# Nanobody substitutions against an Archaeoglobales acylphosphatase

The target was an acylphosphatase from Archaeoglobales.

Target sequence: MRVEVYVEGVVQGVGFRYFTQRIAKEIGIKGFVKNLADGRVYIVADGDEEQLDKFLSYIKKGSRSSIVRRVEVREIEESEKFENFNIRF

Starting nanobody, numbered sequentially along the chain: DVQLQASGGGSVQAGGSLRLSCVASQNISNFNTLGWYRQVPGSQRERVALIQPSYIVYAGSVEGRFTISRDNAKNSIYLQMNNLKPEDSAVYYCRAANGNDYWGQGTQVTVSS

The predicted pose of the binder on its target:
Amino acid sequence: MRVEVYVEGVVQGVGFRYFTQRIAKEIGIKGFVKNLADGRVYIVADGDEEQLDKFLSYIKKGSRSSIVRRVEVREIEESEKFENFNIRF
Amino acid sequence: DVQLQASGGGSVQAGGSLRLSCVASQNISNFNTLGWYRQVPGSQRERVALIQPSYIVYAGSVEGRFTISRDNAKNSIYLQMNNLKPEDSAVYYCRAANGNDYWGQGTQVTVSS
Repeated sequence: MRVEVYVEGVVQGVGFRYFTQRIAKEIGIKGFVKNLADGRVYIVADGDEEQLDKFLSYIKKGSRSSIVRRVEVREIEESEKFENFNIRF
Repeated sequence: DVQLQASGGGSVQAGGSLRLSCVASQNISNFNTLGWYRQVPGSQRERVALIQPSYIVYAGSVEGRFTISRDNAKNSIYLQMNNLKPEDSAVYYCRAANGNDYWGQGTQVTVSS
């Protein structure tokens, strides 16, 4: 299953993308994370239902330096194959 | 030994609403995953909506029109379907999972233009 995730809060410039990548790699989530110009963080996450549940539980908590106020999740079609989890700019 | 009984399907005109129900034979709090899926003959069963402990997700084609919910006291899972379209016509299956997958028998939804 592949989802796109929008994270709102104090989430840019606080190490949140590195936190996201670390958690994704530990769980086995493939995809990427990037900052958006509007201050949100955007994630594409590919995994099974259990992996995504665990991953999103961490994203909702956030890193120590971040404040996560809202997380929106939408299923998307698989068009790009991911072999790792990368930070994109 | 888990049984799921789906109901609430029927025929409606486009723009109409239906509410699907799924009653479980045991406490639905025993399951981490609750969902609704649909299948058109000759196609694969597709995910419509899913409840997990950390998230609820919808297929893009139904977002904003369908709402999945649960009632633990009634051991029931619901799908409220609003603004129905002909392409929503399918057999709808409920799912409950916790290591094993359990499926309802299906309920037919038919949307006429």

All structures and binding effects described here came from computation rather than measurement.

## Thr33His and Arg95His

The binder's Thr33, in CDR1, grazed target Glu49, while Arg95, in CDR3, formed a salt bridge with the same helical residue. Introducing histidine at both positions brought a steep decline in predicted binding, and no reliable complex emerged. Histidine is shorter than arginine and mostly uncharged at neutral pH, so loss of the salt bridge was a plausible cause, though Thr33His may have contributed. The starting sequence remained the working design.

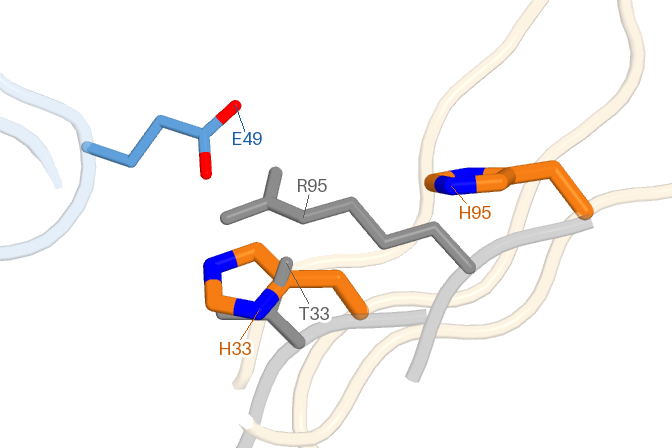
Thr33His and Arg95His near target Glu49, with old side chains in gray, new ones in orange and target residues in blue. Only one of the repeated predictions is pictured each time, with dashes for its possible hydrogen bonds; some don't hold up in repeat predictions, and the text doesn't count them.

## Gln52Ala and Tyr58Glu

In CDR2, Gln52 hydrogen-bonded to the backbone of target Glu49, and Tyr58 lightly touched target Glu75. Swapping in alanine and glutamate, respectively, made a stronger predicted binder, which became the working design. Ala52 only brushed target Asp53, but the backbones of binder Glu58 and Gly60 both hydrogen-bonded to the backbone of target Glu75. A closer fit against that strand may have helped, although neither substitution could be credited alone.

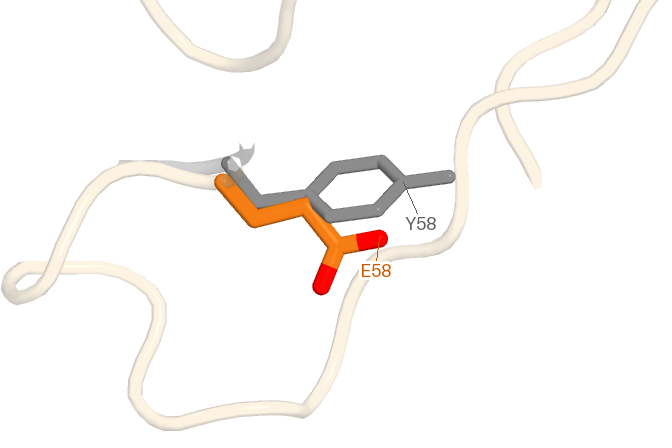
Tyr58Glu, with no target residue near enough to be drawn.

## Ser54Thr and Val57Phe

The binder's Ser54 lay against Asp53, Leu56 and Ser57 of the target helix, hydrogen-bonding to Asp53 and, through its own backbone, to Lys60 as well. Val57, also in CDR2, rested on the target strand from Val73 to Glu75. With threonine at 54 and phenylalanine at 57, the binder was predicted to hold the target far less firmly. It found no dependable pose, perhaps because both substitutions added bulk where the surfaces already met. The pair was dropped.

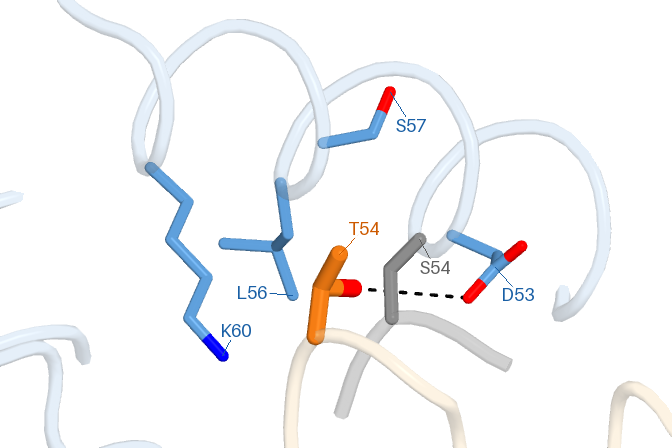
Ser54Thr beside target Asp53, Leu56, Ser57 and Lys60.

## Thr33Ile and Ser54Ala

This variant replaced Thr33, at the fringe of target Glu49, and Ser54, whose hydroxyl hydrogen-bonded to target Asp53. Predicted affinity climbed, and both substitutions entered the working design.

Ile33 now leaned on target Glu49. Ala54 gave up the hydroxyl's bonds but kept the packing against the helix and the backbone bonds to target Asp53 and Lys60. Elsewhere in the binder, Tyr37 gained a hydrogen bond to target Glu49, Tyr55 gained one to that residue's backbone, and Ala52 settled against target Asp53, while Gly60 lost its strand contact. Together, the substitutions seemed to seat the binder more closely on the helix.

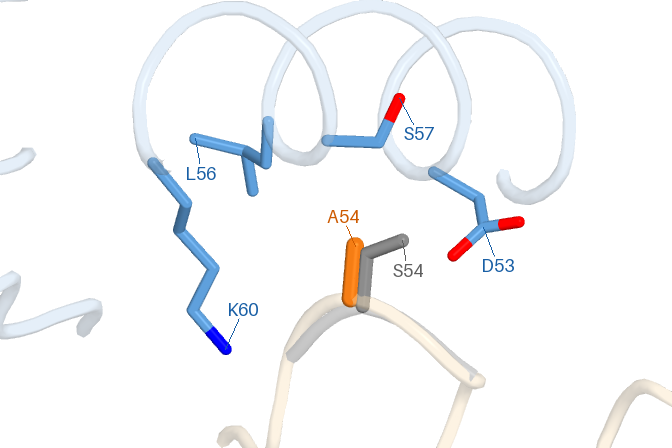
Ser54Ala beside target Asp53, Leu56, Ser57 and Lys60.

## Leu50Lys and Tyr55His

In CDR2, Leu50 rested on target Glu49. Tyr55 bridged helix and strands, contacting target Met1, Leu52, Asp53, Leu56 and Val73 and hydrogen-bonding to the Glu49 backbone. Introducing lysine at 50 and histidine at 55 produced a large fall in predicted binding, with no credible complex, and neither was kept. The smaller, more polar histidine probably covered this largely hydrophobic patch poorly, and lysine may have been a poor substitute for leucine's nonpolar surface.

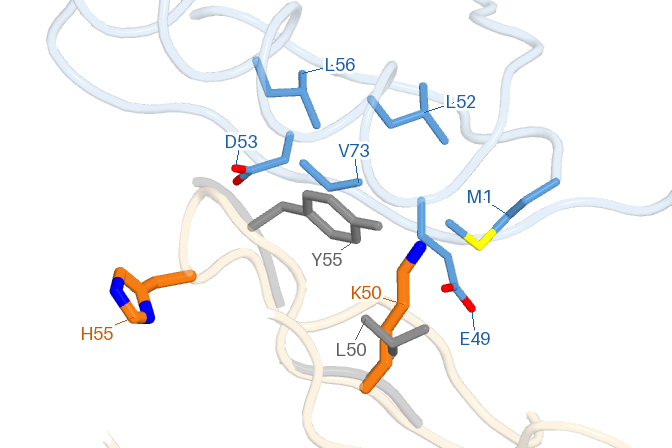
Tyr55His and Leu50Lys, overlaid on the working design's pose, with target Met1, Glu49, Leu52, Asp53, Leu56 and Val73.

## Leu50Ala and Val57Pro

Leu50 supplied packing against target Glu49, and Val57 against target Val73 and Arg74. Swapping in alanine and proline left a much weaker predicted binder that lacked a trustworthy pose. Alanine removed most of the leucine side chain, while proline restricts the backbone and removes its amide hydrogen. Either could have unsettled CDR2, and the working design stayed as it was.

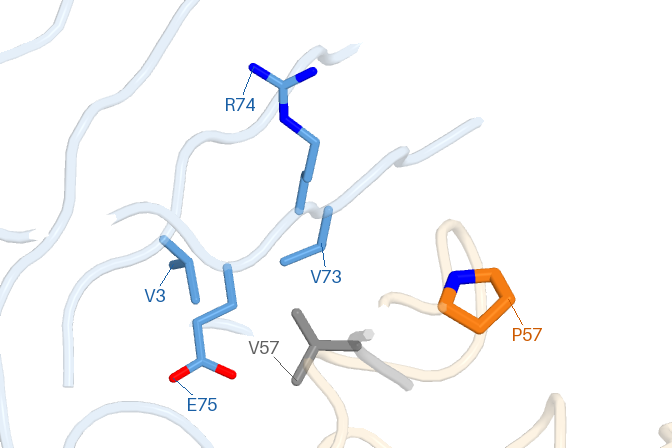
Val57Pro near target Val3, Val73, Arg74 and Glu75.

## Ala52Glu and Pro53Ile

The CDR2 neighbors Ala52 and Pro53 both sat against target Asp53. With glutamate at 52 and isoleucine at 53, the binder's modelled hold on the target was far looser, and the variant was discarded. No convincing complex formed. Glutamate would have put a negative charge near target Glu49, Glu50 and Asp53, making repulsion likely, and losing proline may also have altered the loop's turn.

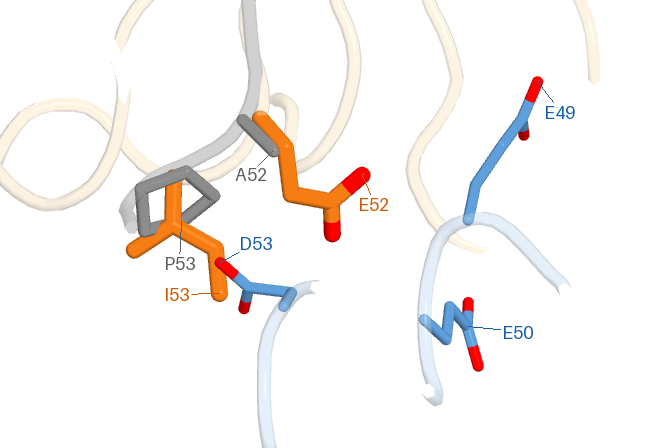
Ala52Glu and Pro53Ile, overlaid on the working design's pose, with target Glu49, Glu50 and Asp53.

## Ala59Pro

Ala59, in CDR2, made only glancing contact with target Glu75. When it became proline, predicted affinity slipped, so alanine stayed. Pro59 touched Glu75 just as lightly, but binder Val57 lost contact with target Arg74, while framework Arg47 picked up a salt bridge to target Glu49. The stiffer backbone may have shifted this segment along the target strand.

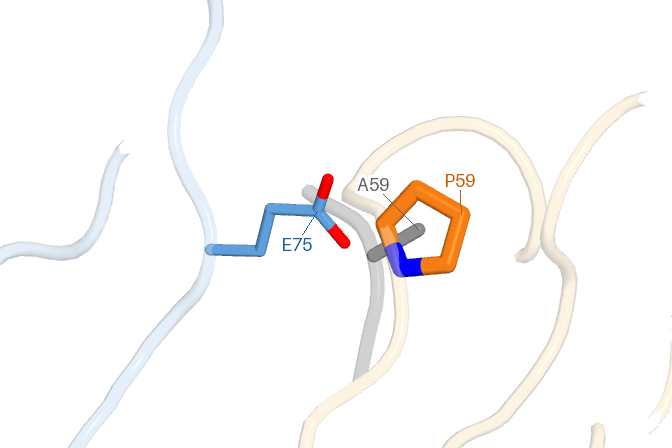
Ala59Pro near target Glu75.

## Val57Leu and Glu58Lys

Val57 lay against target Val73 and Arg74, and Glu58 by now only skimmed target Glu75. Introducing leucine and lysine, respectively, gave a decline in predicted binding, and neither was retained. Leu57 reached further, contacting target Met1, Val3 and Val73 through Glu75, and Lys58 formed a backbone-to-backbone hydrogen bond with Glu75. However, binder Ala52 lost its packing on target Asp53. More contact with the strands may have come at the expense of the fit on the helix.

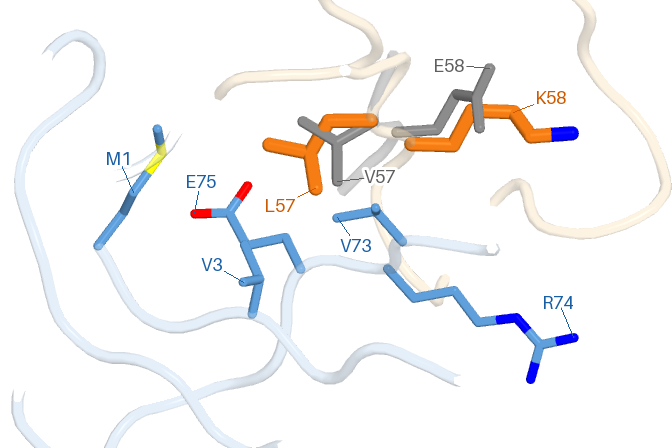
Val57Leu and Glu58Lys with target Met1, Val3, Val73, Arg74 and Glu75.

## Leu50Arg and Pro53Ala

Leu50 and Pro53 met the target helix at Glu49 and Asp53, respectively. Once arginine and alanine were swapped in, the binder was predicted to be far weaker and had no reliable pose. The pair was set aside. As with lysine earlier, a positive charge at 50 did not rescue the variant despite the acidic surroundings. Leucine's shape may have mattered more, though a more flexible loop without Pro53 could also explain the result.

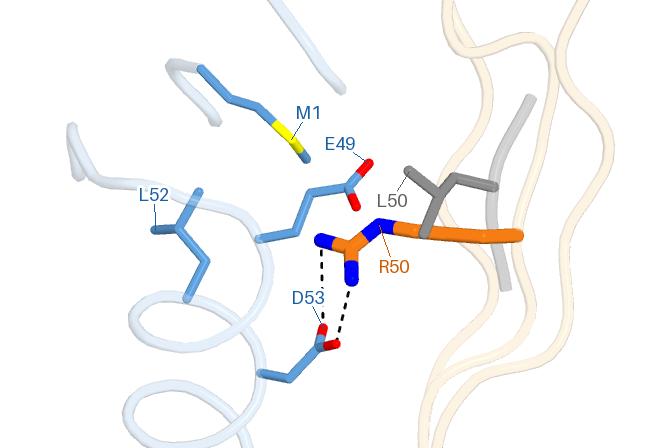
Leu50Arg near target Met1, Glu49, Leu52 and Asp53.

## Ile28Leu and Leu34Gly

Neither Ile28 nor Leu34, both in CDR1, had a persistent contact with the target. With leucine at 28 and glycine at 34, the binder was predicted to hold the target more firmly, and this became the working design. The new residues also stayed clear of the target. Binder Leu50 gained contact with target Met1, while Tyr37 lost its bond to target Glu49 and Val57 withdrew from target Val73 and Arg74. These contacts did not explain the gain, which may have been an indirect effect of loop shape.

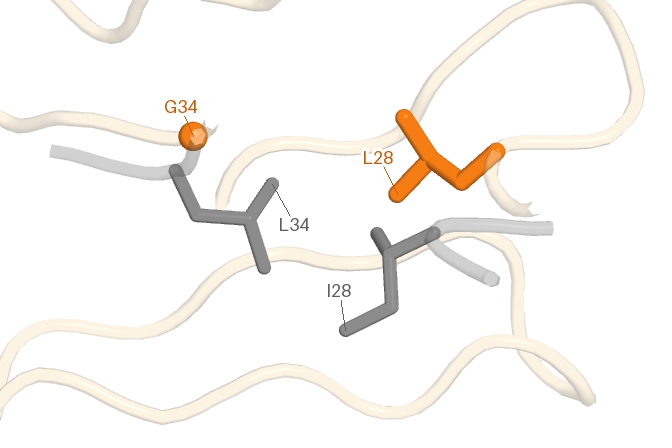
Ile28Leu and Leu34Gly, with no target residue within drawing range.

## Ala54Ile and Ile56Trp

Ala54 nestled against target Asp53, Leu56 and Ser57, with its backbone bonded to Asp53 and Lys60. Its CDR2 neighbor Ile56 just reached target Val73. When they became isoleucine and tryptophan, respectively, predicted affinity plunged, and the variant was not kept. No dependable complex was found. Isoleucine at 54, like threonine before it, probably crowded the helix, although the large tryptophan could have interfered too.

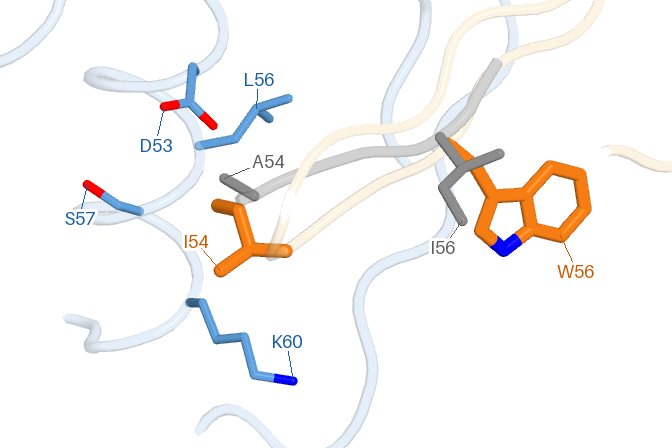
Ala54Ile and Ile56Trp with target Asp53, Leu56, Ser57 and Lys60.

## Arg95Gly

The binder's Arg95 still formed its salt bridge with target Glu49. Introducing glycine here, with no other substitution, caused a large decline in predicted binding. Gly95 made no lasting target contact, and a salt bridge gained between binder Arg47 and target Glu49 did not compensate. This was the clearest evidence that Arg95 mattered, most likely through its charge and reach, and it was retained.

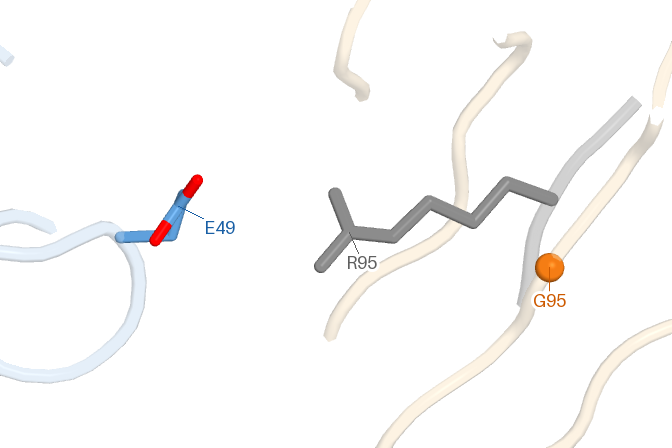
Arg95Gly near target Glu49.

## Ala54Val and Val57Thr

Ala54 sat close against the target helix from Asp53 to Lys60, and Val57 now rested on target Glu75. Swapping in valine at 54 and threonine at 57 yielded a much weaker predicted binder with no credible pose, so the working design stood. Threonine, isoleucine and valine all branch at the first side-chain carbon, and each had now accompanied a severe loss when placed at 54. That suggested too little room there, though none was tried alone and the more polar Thr57 may have contributed.

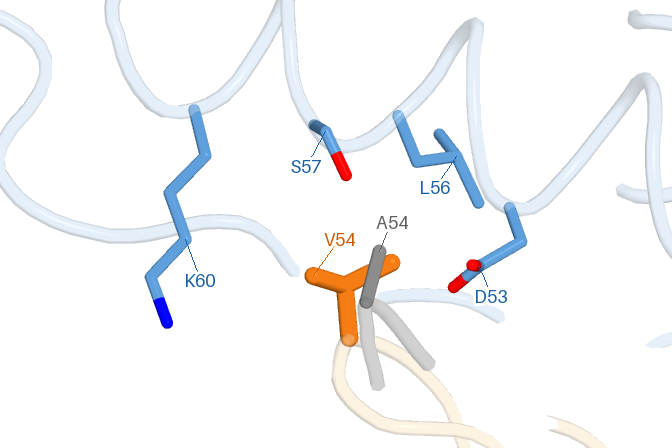
Ala54Val beside target Asp53, Leu56, Ser57 and Lys60.

## Val57Phe and Arg95His

This variant altered Val57, against target Glu75, and Arg95, the salt-bridge partner of target Glu49. With phenylalanine and histidine in their places, the predicted hold on the target was far less firm, and both were rejected. The complex could not be modelled with confidence. Given the Arg95Gly result, losing arginine may have been enough, leaving the cost of the phenylalanine ring uncertain.

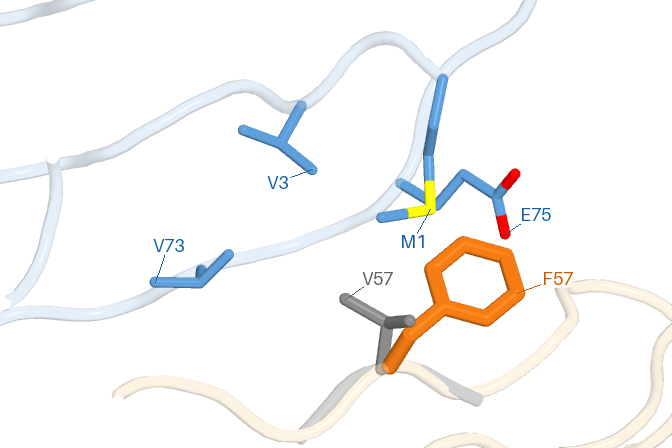
Val57Phe, overlaid on the working design's pose, with target Met1, Val3, Val73 and Glu75.

## Glu58Tyr

Glu58 no longer had any consistent contact with the target. When it reverted to the original tyrosine, predicted affinity rose, and the substitution was carried forward. Tyr58 brushed target Glu75, framework Glu63 gained a salt bridge to target Arg74, and binder Leu50 lost contact with target Met1. Removing a negative charge near target Glu75 may have helped. The result also suggested that the earlier gain owed more to Gln52Ala than to Tyr58Glu, although the surrounding sequence had since changed.

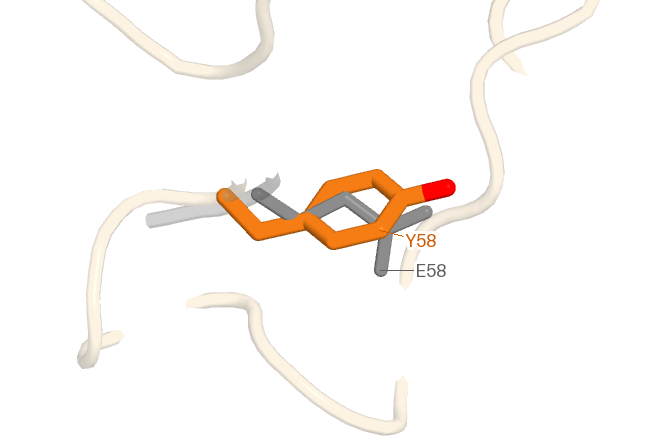
Glu58Tyr, with no target residue close enough to appear.

## The resulting design

The Glu58Tyr variant was the best overall, with a confidently modelled interface and far stronger predicted binding than the start. It carried Ile28Leu, Thr33Ile, Leu34Gly, Gln52Ala and Ser54Ala.

Final sequence: DVQLQASGGGSVQAGGSLRLSCVASQNLSNFNIGGWYRQVPGSQRERVALIAPAYIVYAGSVEGRFTISRDNAKNSIYLQMNNLKPEDSAVYYCRAANGNDYWGQGTQVTVSS

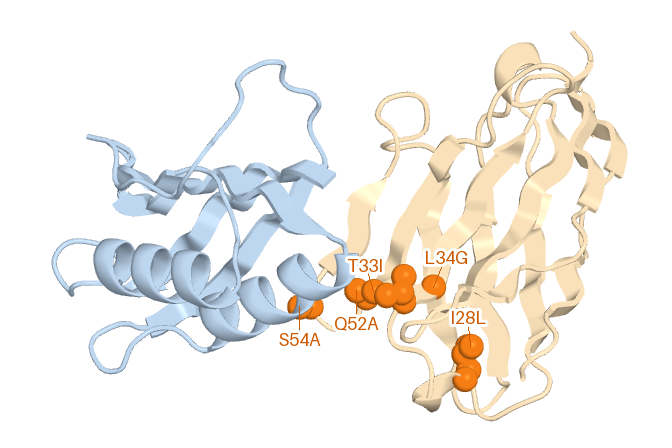
The final complex, with the target in pale blue, the binder in pale orange and side chains that differ from the start as orange spheres.

## What the predictions favored

The predictions favored a binder seated closely on the target helix from Glu49 to Lys60. Target Glu49 called for a long, positive partner in Arg95, with nonpolar packing from Ile33 and Leu50. Around target Asp53, compact binder residues fared best: Ala52, Pro53 and Ala54, whose backbone bonded to target Asp53 and Lys60. The binder's aromatic Tyr55 covered the hydrophobic patch of target Met1, Leu52, Leu56 and Val73. Along the target strand, a modest hydrophobic Val57 lay on Glu75, framework Arg47 and Glu63 paired with target Glu75 and Arg74, respectively, and tyrosine was preferred to glutamate at binder position 58.

The predictions argued most directly against removing Arg95 or placing proline at binder position 59. Paired substitutions gave less certain warnings against branched side chains at 54, negative charge at 52, tryptophan at 56, and replacing Leu50, Pro53, Tyr55 or Val57. Extra contacts alone did not ensure better predicted binding, and the fit against the helix appeared to matter more.